# Sequence changes in a two-helix minibinder against CIC11C00000000989

The surface covered by the binder was a broad face of strands on CIC11C00000000989, a protein from the yeast [Candida] intermedia, together with the loops along its edges. Tyrosines and aliphatic side chains made up much of this face, while charged and polar groups lay among them and in the loops. The binder was a minibinder of 63 residues that laid two helices across it.

Target sequence: MKTDTVSVGEHDYTVAVQRSSDNKKAPILVYVNQVGNESLGCYIYSIASVRECYQSVLQGLENGDLHDFTANLGRVLVKRYHCPLYVSLSGGISMYDYGELSRAVVEKVDNGCYA

Starting design: MKSKILRFHRRVFKKIQKRKKKFLKEVEKKFSKYKNNKEARKELKEFRKKFKESLKELKKLIQ

Folding the sequences together gives this model.
Amino acid sequence: MKTDTVSVGEHDYTVAVQRSSDNKKAPILVYVNQVGNESLGCYIYSIASVRECYQSVLQGLENGDLHDFTANLGRVLVKRYHCPLYVSLSGGISMYDYGELSRAVVEKVDNGCYA
Amino acid sequence: MKSKILRFHRRVFKKIQKRKKKFLKEVEKKFSKYKNNKEARKELKEFRKKFKESLKELKKLIQ
């Protein structure tokens, strides 16, 4: 599992990515925690068929901003990589920061196999 | 932090194991409106395989 720190807005985030280098069908794990946060966040499993993306909330509320962000990131990554995704977001992430944070996370997953 | 991340993922795996039958049942229910469609049945079969493989791979990663 590869771990890095990303700064967005007034917060730092620990981003951990697990992505197989030798099995492209293996699930990708993405864990994002706002530094200083001690609360359990949202954790969503995402998997797609040809027709649609199916999601299961494994931890956290099934509504609210954190859930919506986590679900959105899961859908984005499933469509991009065509493999099952485990995505966790934790901390008080504002809607103004989420866009930049999500783009940074996607970049880490793109580059994370060997970096 | 790594210890916290690892414990979190092990807890998630336990939750997935408890919920996998329910999750598959919910997905199969959504496919049931297409039960006479060969393509939809093939998609469900492929979905089950991917789901099973994802759990197997997660178990390997959190050990």
């Amino acid at each position: 599992m590869k771990t890095d720190t990303v700064s967005v807005g007034e917060h730092d985030y620990t981003v951990a990515v697990q992505r197989s280098s030798d099995n492209k069908k293996a699930p990708i794990l993405v864990y994002v925690n706002q530094v200083g946060n001690e609360s359990l966040g949202c954790y969503i499993y995402s998997i797609a068929s040809v027709r649609e993306c199916y999601q299961s909330v494994l931890q956290g509320l099934e509504n609210g901003d954190l859930h919506d962000f986590t679900a959105n990131l899961g859908r984005v990554l499933v469509k991009r990589y065509h493999c099952p995704l485990y995505v966790s977001l934790s901390g008080g992430i504002s809607m103004y920061d989420y866009g930049e944070l999500s783009r940074a996370v996607v970049e880490k997953v793109d580059n994370g196999c060997y970096a | 932090m790594k210890s916290k991340i690892l414990r979190f993922h092990r807890r998630v795996f336990k939750k997935i194991q408890k919920r996998k039958k329910k999750f598959l049942k919910e997905v199969e229910k959504k496919f049931s409106k297409y039960k006479n469609n060969k393509e939809a049945r093939k998609e469900l079969k492929e979905f089950r395989k991917k789901f099973k493989e994802s759990l197997k791979e997660l178990k390997k990663l959190i050990q």

In the starting model, helix 1 of the binder ran over target residues Y31, Y43, L58 and Y54, and helix 2 covered target I47, Y45, P27 and Y86. Target R51 and E38 offered opposite charges near the rim.

The structures and the effects of all changes were determined computationally, from the modelled interfaces, and not by experiment. Whether any of these designs binds is unknown. Each mutant was compared with the incumbent, the best-ranked design at that point, and replaced it only if it ranked higher.

## 1. K15L, S54R, E57R

This mutant of the starting design ranked lower, so the incumbent stayed. In the incumbent, K15 on helix 1 hydrogen-bonded to target Q59 and to the backbone of target L58. On helix 2, S54 sat against target P27, Y45 and P84, with a side-chain hydrogen bond to Y45 and a backbone one to Y86, and E57 lay against A26 and P27. The mutant gave no reliable pose, so its new contacts are unknown. Arginine may have been too large for the place held by S54, but three changes came together and none can be blamed alone.

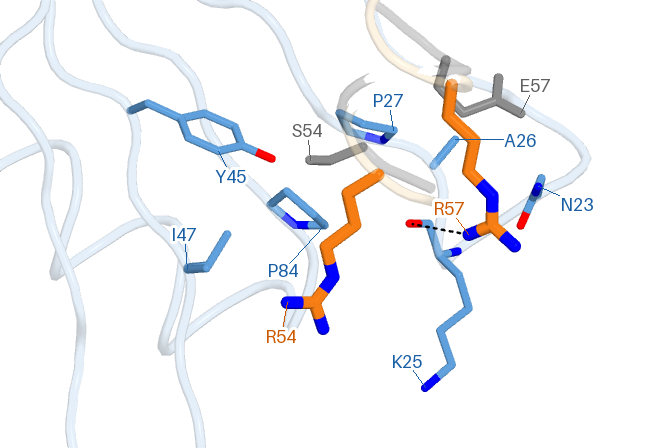
Close-up of S54R and E57R near target residues P27, Y45 and P84, with the old side chains in gray, the new ones in orange and the target's residues in blue. The close-ups each come from a single predicted structure, whose polar contacts are dashed; some don't hold up in repeat predictions, and the text doesn't count them.

## 2. F8Q

For this single change on helix 1, the predicted effect was positive, and F8Q became part of the incumbent. F8 had packed on target Y31, L40, Y43 and S88. Q8 kept the two tyrosines and added hydrogen bonds to S88 and to the backbone of L40. Elsewhere, K15 exchanged its hydrogen bond to target Q59 for packing on L58. A likely reason is that glutamine's polar side chain could satisfy polar groups that phenylalanine could not.

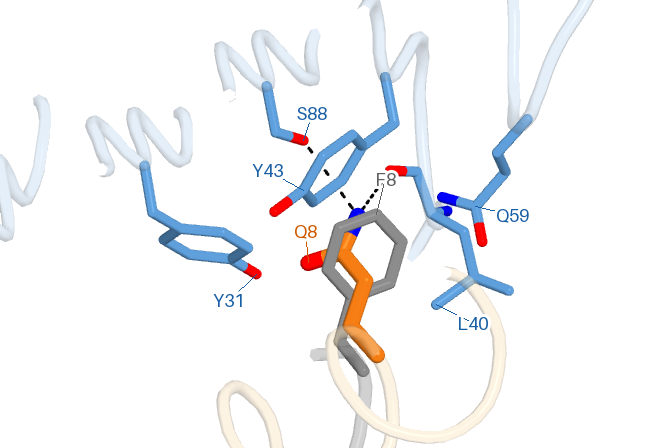
Close-up of F8Q with target residues Y31, L40, Y43 and S88.

## 3. S54V

Predicted affinity decreased sharply with this change, and the incumbent was kept. S54, on helix 2, touched target P27, Y45 and P84 and hydrogen-bonded through its side chain to Y45; its backbone bonded to Y86. The model of the mutant was not dependable enough to show what replaced these contacts. Valine's side chain cannot form hydrogen bonds, so the loss of the link to Y45 probably contributed.

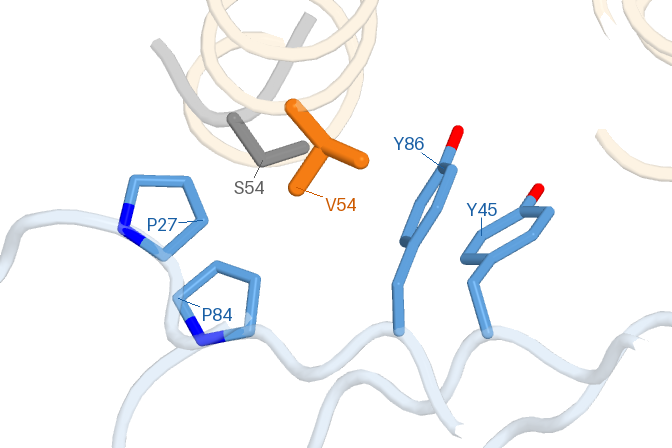
Close-up of S54V with target residues P27, Y45, P84 and Y86.

## 4. E43V

The modelled interaction became much weaker, and the change was dropped. Near the start of helix 2, E43 packed on target R51 and formed a salt bridge with it. No trustworthy pose was obtained for V43. Valine carries no charge, so it could not have answered the arginine as glutamate did, which is the simplest explanation for the drop.

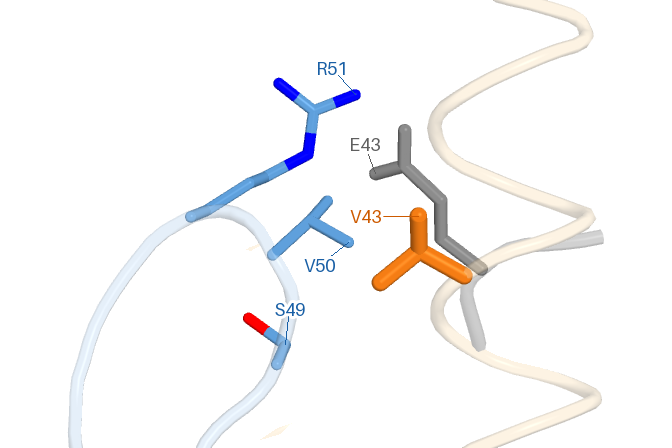
Close-up of E43V, the variant laid onto the earlier design's pose, with target residues S49, V50 and R51.

## 5. H9V

Predicted affinity was essentially unchanged, and H9 remained in the incumbent. This helix 1 residue had packed on target L29 and Y43, with a hydrogen bond to Y43. V9 packed on L29 and Y31 instead. Nearby, Q8 gained a hydrogen bond to Y43 but gave up the one to S88, and K15 gained a bond to the backbone of target L58. The valine's lost polar contact may have been offset by these rearrangements on a largely nonpolar patch.

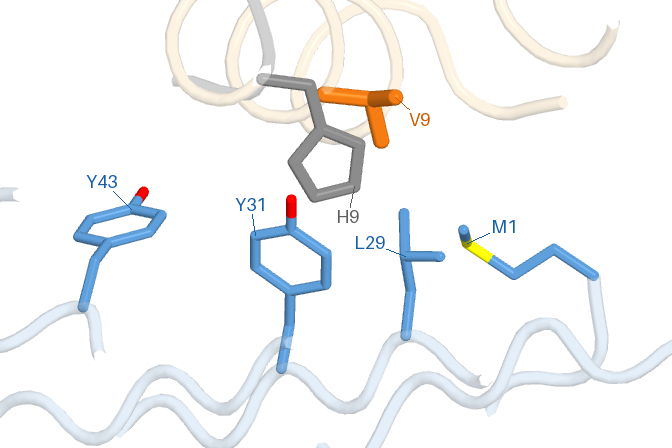
Close-up of H9V with target residues M1, L29, Y31 and Y43.

## 6. R19Y

This change was expected to reduce affinity strongly, and it was not carried forward. R19 reached from helix 1 to hydrogen-bond with the backbone of target V57. The tyrosine variant produced no pose worth interpreting. Tyrosine is aromatic and lacks arginine's positive charge, and that difference in character may have been unfavorable here.

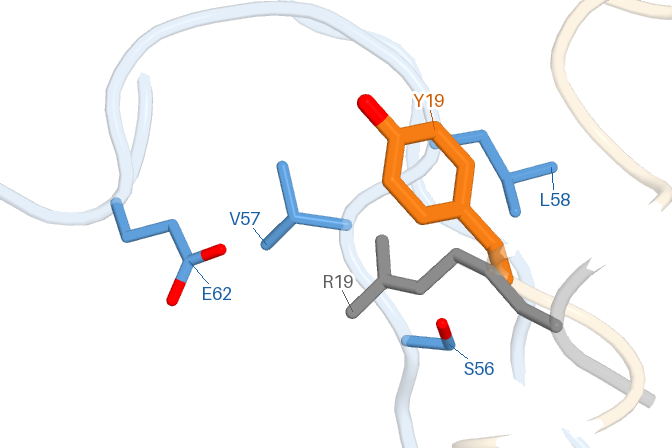
Close-up of R19Y with target residues S56, V57, L58 and E62.

## 7. V27F

The mutant ranked higher than the incumbent, and V27F joined F8Q. V27, further along helix 1, had packed only on target Y54; F27 covered both Y54 and I47. E26 also came to pack on and hydrogen-bond to Y54, and K30 formed a salt bridge with target E52. In exchange, R19 lost its hydrogen bond to the backbone of V57. The larger hydrophobic side chain probably filled more of this nonpolar area.

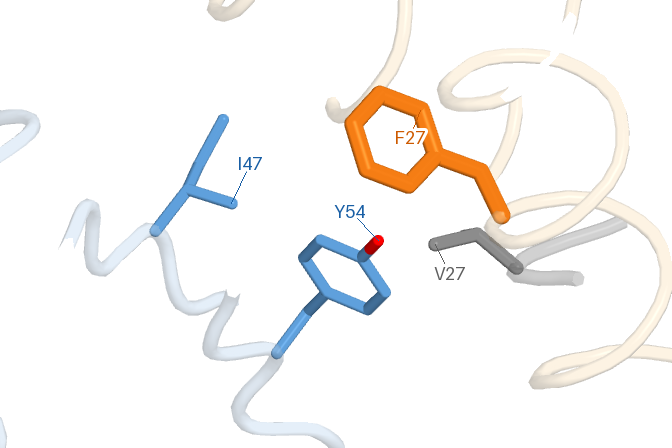
Close-up of V27F with target residues I47 and Y54.

## 8. I62A

Here the predicted effect was negative, and the incumbent stood. I62, close to the end of helix 2, had no steady contact with the target, and neither did A62. Other contacts did go: H9 no longer packed on or hydrogen-bonded to target Y43, and K30 lost its hydrogen bond to the backbone of C53. How a change at position 62 would cause these losses is not clear from the contacts.

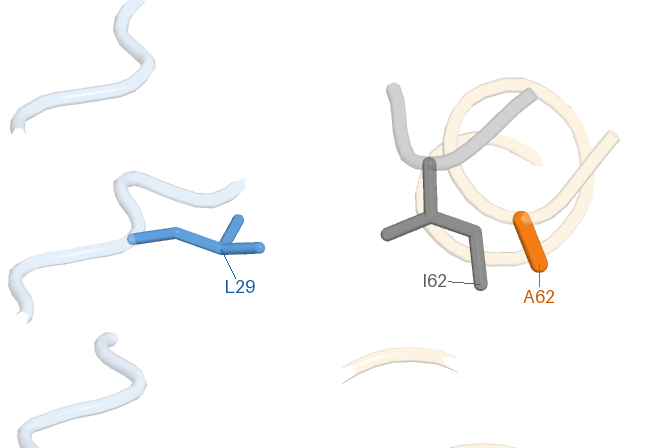
Close-up of I62A with target residue L29.

## 9. K4S, H9V, K20L

With these three helix 1 changes, the modelled interaction got stronger, and all three were carried forward. The binder shifted on the target. K4 had lightly touched target Y31, N37 and E38, while S4 kept only a light touch on E38. V9 packed on Y31 and L40 in place of the histidine's contacts with L29 and Y43. K20 had made no steady contact, but L20 packed on Y45 and L58, where a nonpolar side chain plausibly suited the surroundings better than a charged one. H9V alone had been neutral in an earlier incumbent; the separate shares of the three changes remain unresolved.

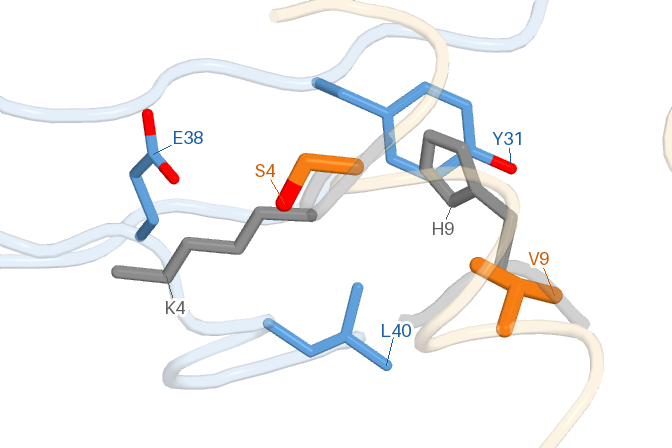
Close-up of H9V and K4S, the old binder laid onto the new pose, with target residues Y31, E38 and L40.

## 10. M1F, I5V, F47Q

Taken together, these changes left the predicted rank about level, and the incumbent was retained. Position 1 had no steady target contact before or after. On helix 1, I5 had packed on target Y31 and L40, whereas the smaller V5 kept only Y31. On helix 2, F47 gave up its packing on I47, and Q47 hydrogen-bonded to the backbone of A48 instead. Gains and losses may have balanced, though the individual effects cannot be separated.

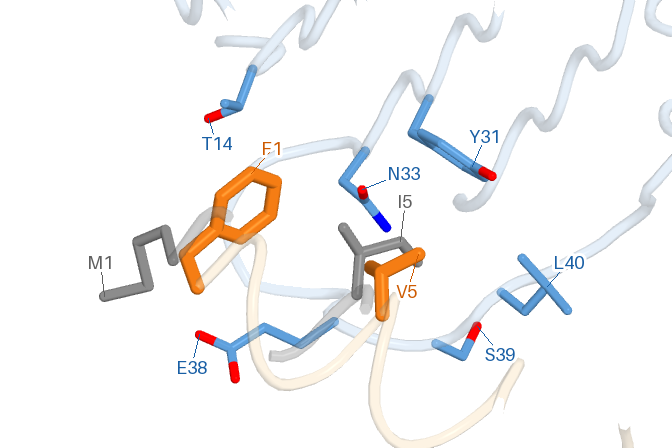
Close-up of I5V and M1F with target residues Y31, N33, E38 and L40.

## 11. R19K

This mutant was predicted to perform about as well as the incumbent, which kept its arginine. R19 had packed on target L58 and hydrogen-bonded to the backbone of V57; K19 retained only the packing. K15 also lost its hydrogen bond to target Q59. Lysine preserved the positive charge and a long side chain, which may be why the change was tolerated.

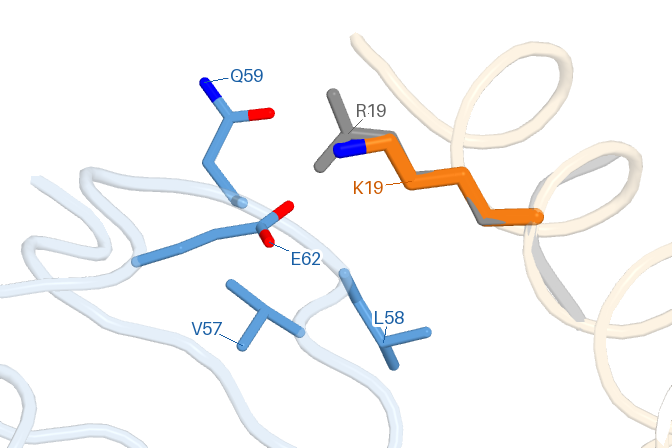
Close-up of R19K with target residues V57, L58, Q59 and E62.

## 12. M1S, V12I, F27I

The combination was expected to enhance affinity, and its three changes entered the incumbent. Position 1 again made no steady contact. V12 had only brushed target L40 and Q59, while the larger I12 packed on Q59. I27 still packed on Y54, as F27 had. Further gains included V9 on target Y43 and E43 on V50, while K50 left I47. Extra nonpolar bulk at position 12 may have helped, but the credit cannot be divided.

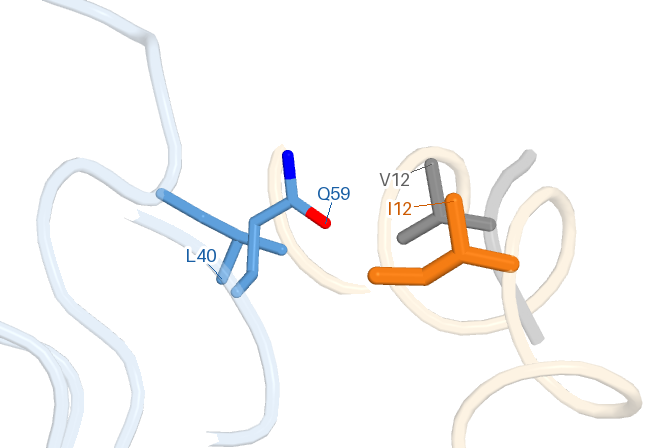
Close-up of V12I with target residues L40 and Q59.

## 13. K15R

Predicted affinity held steady, and K15 was kept. Both the lysine and the arginine hydrogen-bonded to target Q59 from helix 1. Since both side chains are long and positively charged, an even result was unsurprising.

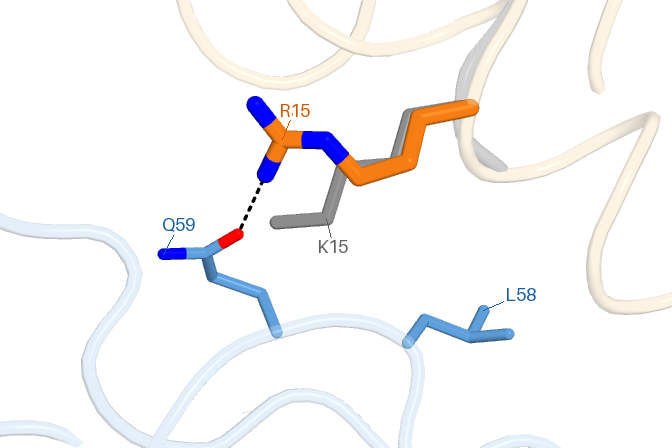
Close-up of K15R with target residues L58 and Q59.

## 14. Y34D, A40W, L61W

The mutant and the incumbent ranked nearly alike, so none of the changes was adopted. Y34 had only grazed target R51, and D34 formed a salt bridge with it, as expected of opposite charges. A40 lost its slight contact with R51 on becoming tryptophan. Near the end of helix 2, W61 kept the leucine's packing on M1, Q18 and L29 and added Y31. S54 no longer packed on Y86. The contacts do not show why the visible gains brought no overall advantage.

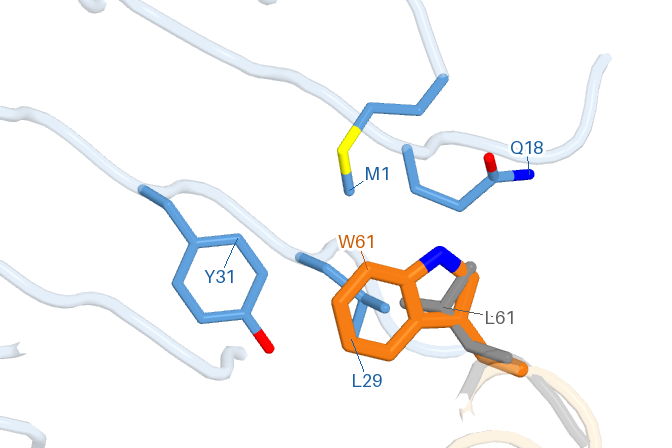
Close-up of L61W with target residues M1, Q18, L29 and Y31.

## 15. R19F, A40S, S54D

This mutant ranked far lower, and the incumbent was unchanged. R19 had hydrogen-bonded to the backbone of target V57, and A40 had lightly touched R51. S54 had packed on P27, Y45, P84 and Y86, with its side chain bonded to Y45 and its backbone to Y86. The modelled pose was too uncertain to read. Losing the positive charge at 19 and adding a negative one at 54 may both have mattered, but the group does not tell them apart.

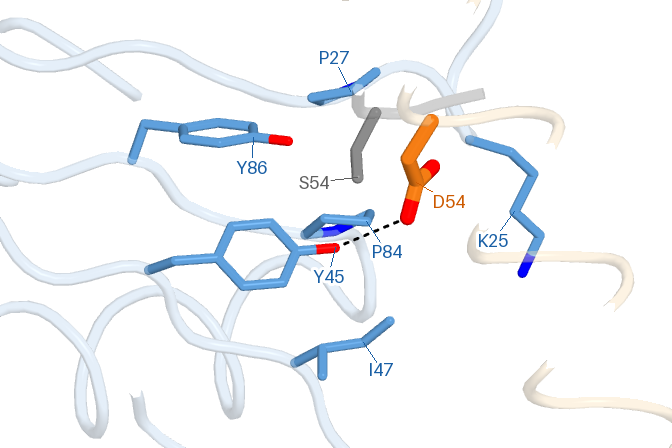
Close-up of S54D with target residues P27, Y45, P84 and Y86.

## 16. R19K

Tested in the newer incumbent, this change again made no real difference to predicted affinity, and R19 stayed. This time K19 kept the hydrogen bond to the backbone of target V57 and also packed on L58. The shared positive charge remains a reasonable explanation for the tolerance.

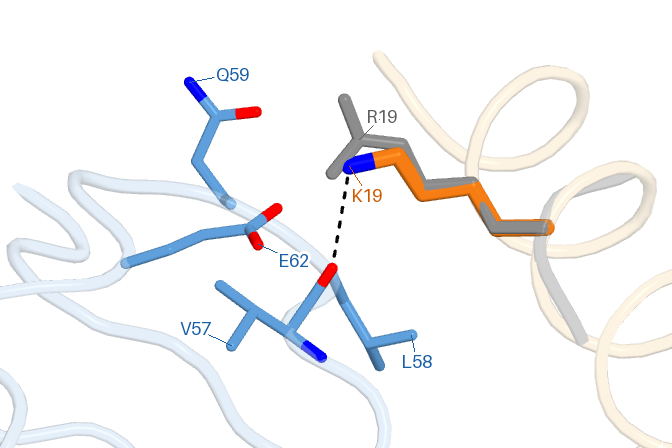
Close-up of R19K with target residues V57, L58, Q59 and E62.

## 17. K49E

The predicted effect was close to nil, and K49 was retained. This helix 2 lysine had made no steady contact, whereas E49 packed on target K25 and formed a salt bridge with it, a natural pairing of opposite charges. Around it, K50 gained packing on I47 but lost its hydrogen bond to the backbone of A48, and E43 no longer packed on V50. Such losses may have cancelled the new attraction.

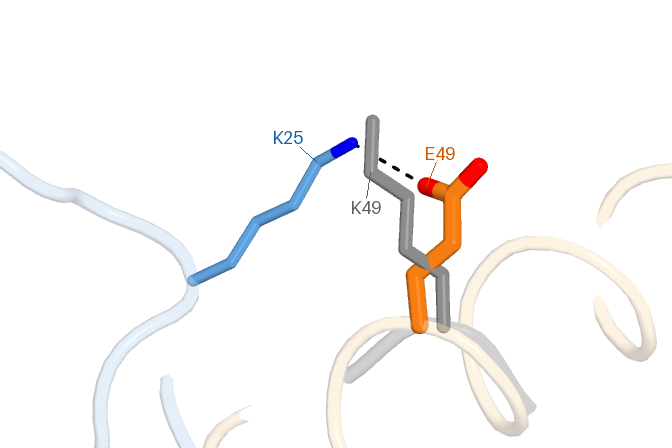
Close-up of K49E with target residue K25.

## The final design

The best-ranked design was the mutant from section 12. It differed from the starting design by M1S, K4S, F8Q, H9V, V12I, K20L and V27I, and its predicted affinity was far higher.

Final design: SKSSILRQVRRIFKKIQKRLKKFLKEIEKKFSKYKNNKEARKELKEFRKKFKESLKELKKLIQ

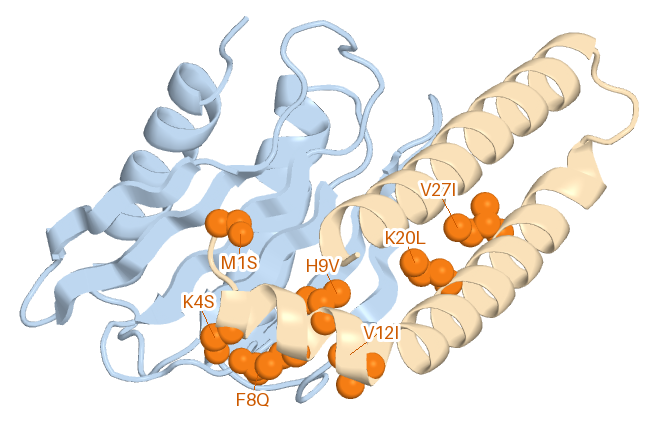
The whole final complex, with the target in pale blue, the binder in pale orange and the side chains that differ from the start as orange spheres.

## What this target wants from a binder

The predictions favored a nonpolar core with a few well-placed polar and charged contacts. Along helix 1, I5, V9, I16, L20, F23 and I27 covered the target's tyrosines and aliphatic residues. At position 27, phenylalanine alone outranked valine, and isoleucine later served well within a group. Leucine at 20 and isoleucine at 12 also arrived in groups, so their own value is less certain. On helix 2, F47, F51, L58 and L61 extended the nonpolar cover.

Position 8 favored glutamine over phenylalanine, with its side chain bonded to the target's backbone. Position 54 favored serine: valine alone was strongly unfavorable, and arginine and aspartate appeared only in lower-ranked groups. Position 43 called for a negative charge facing target R51. Position 19 accepted arginine or lysine, even when the lysine lost the hydrogen bond to V57, but tyrosine ranked far lower, as did a group containing phenylalanine. Position 15 tolerated either lysine or arginine near Q59.

The predictions therefore advise against replacing S54, removing the charge at 43 or placing an aromatic side chain at 19. They also favor keeping I62, although its contacts do not explain why. Finally, a new salt bridge at the rim, as with Y34D in its group or K49E alone, was not enough by itself to raise the predicted rank.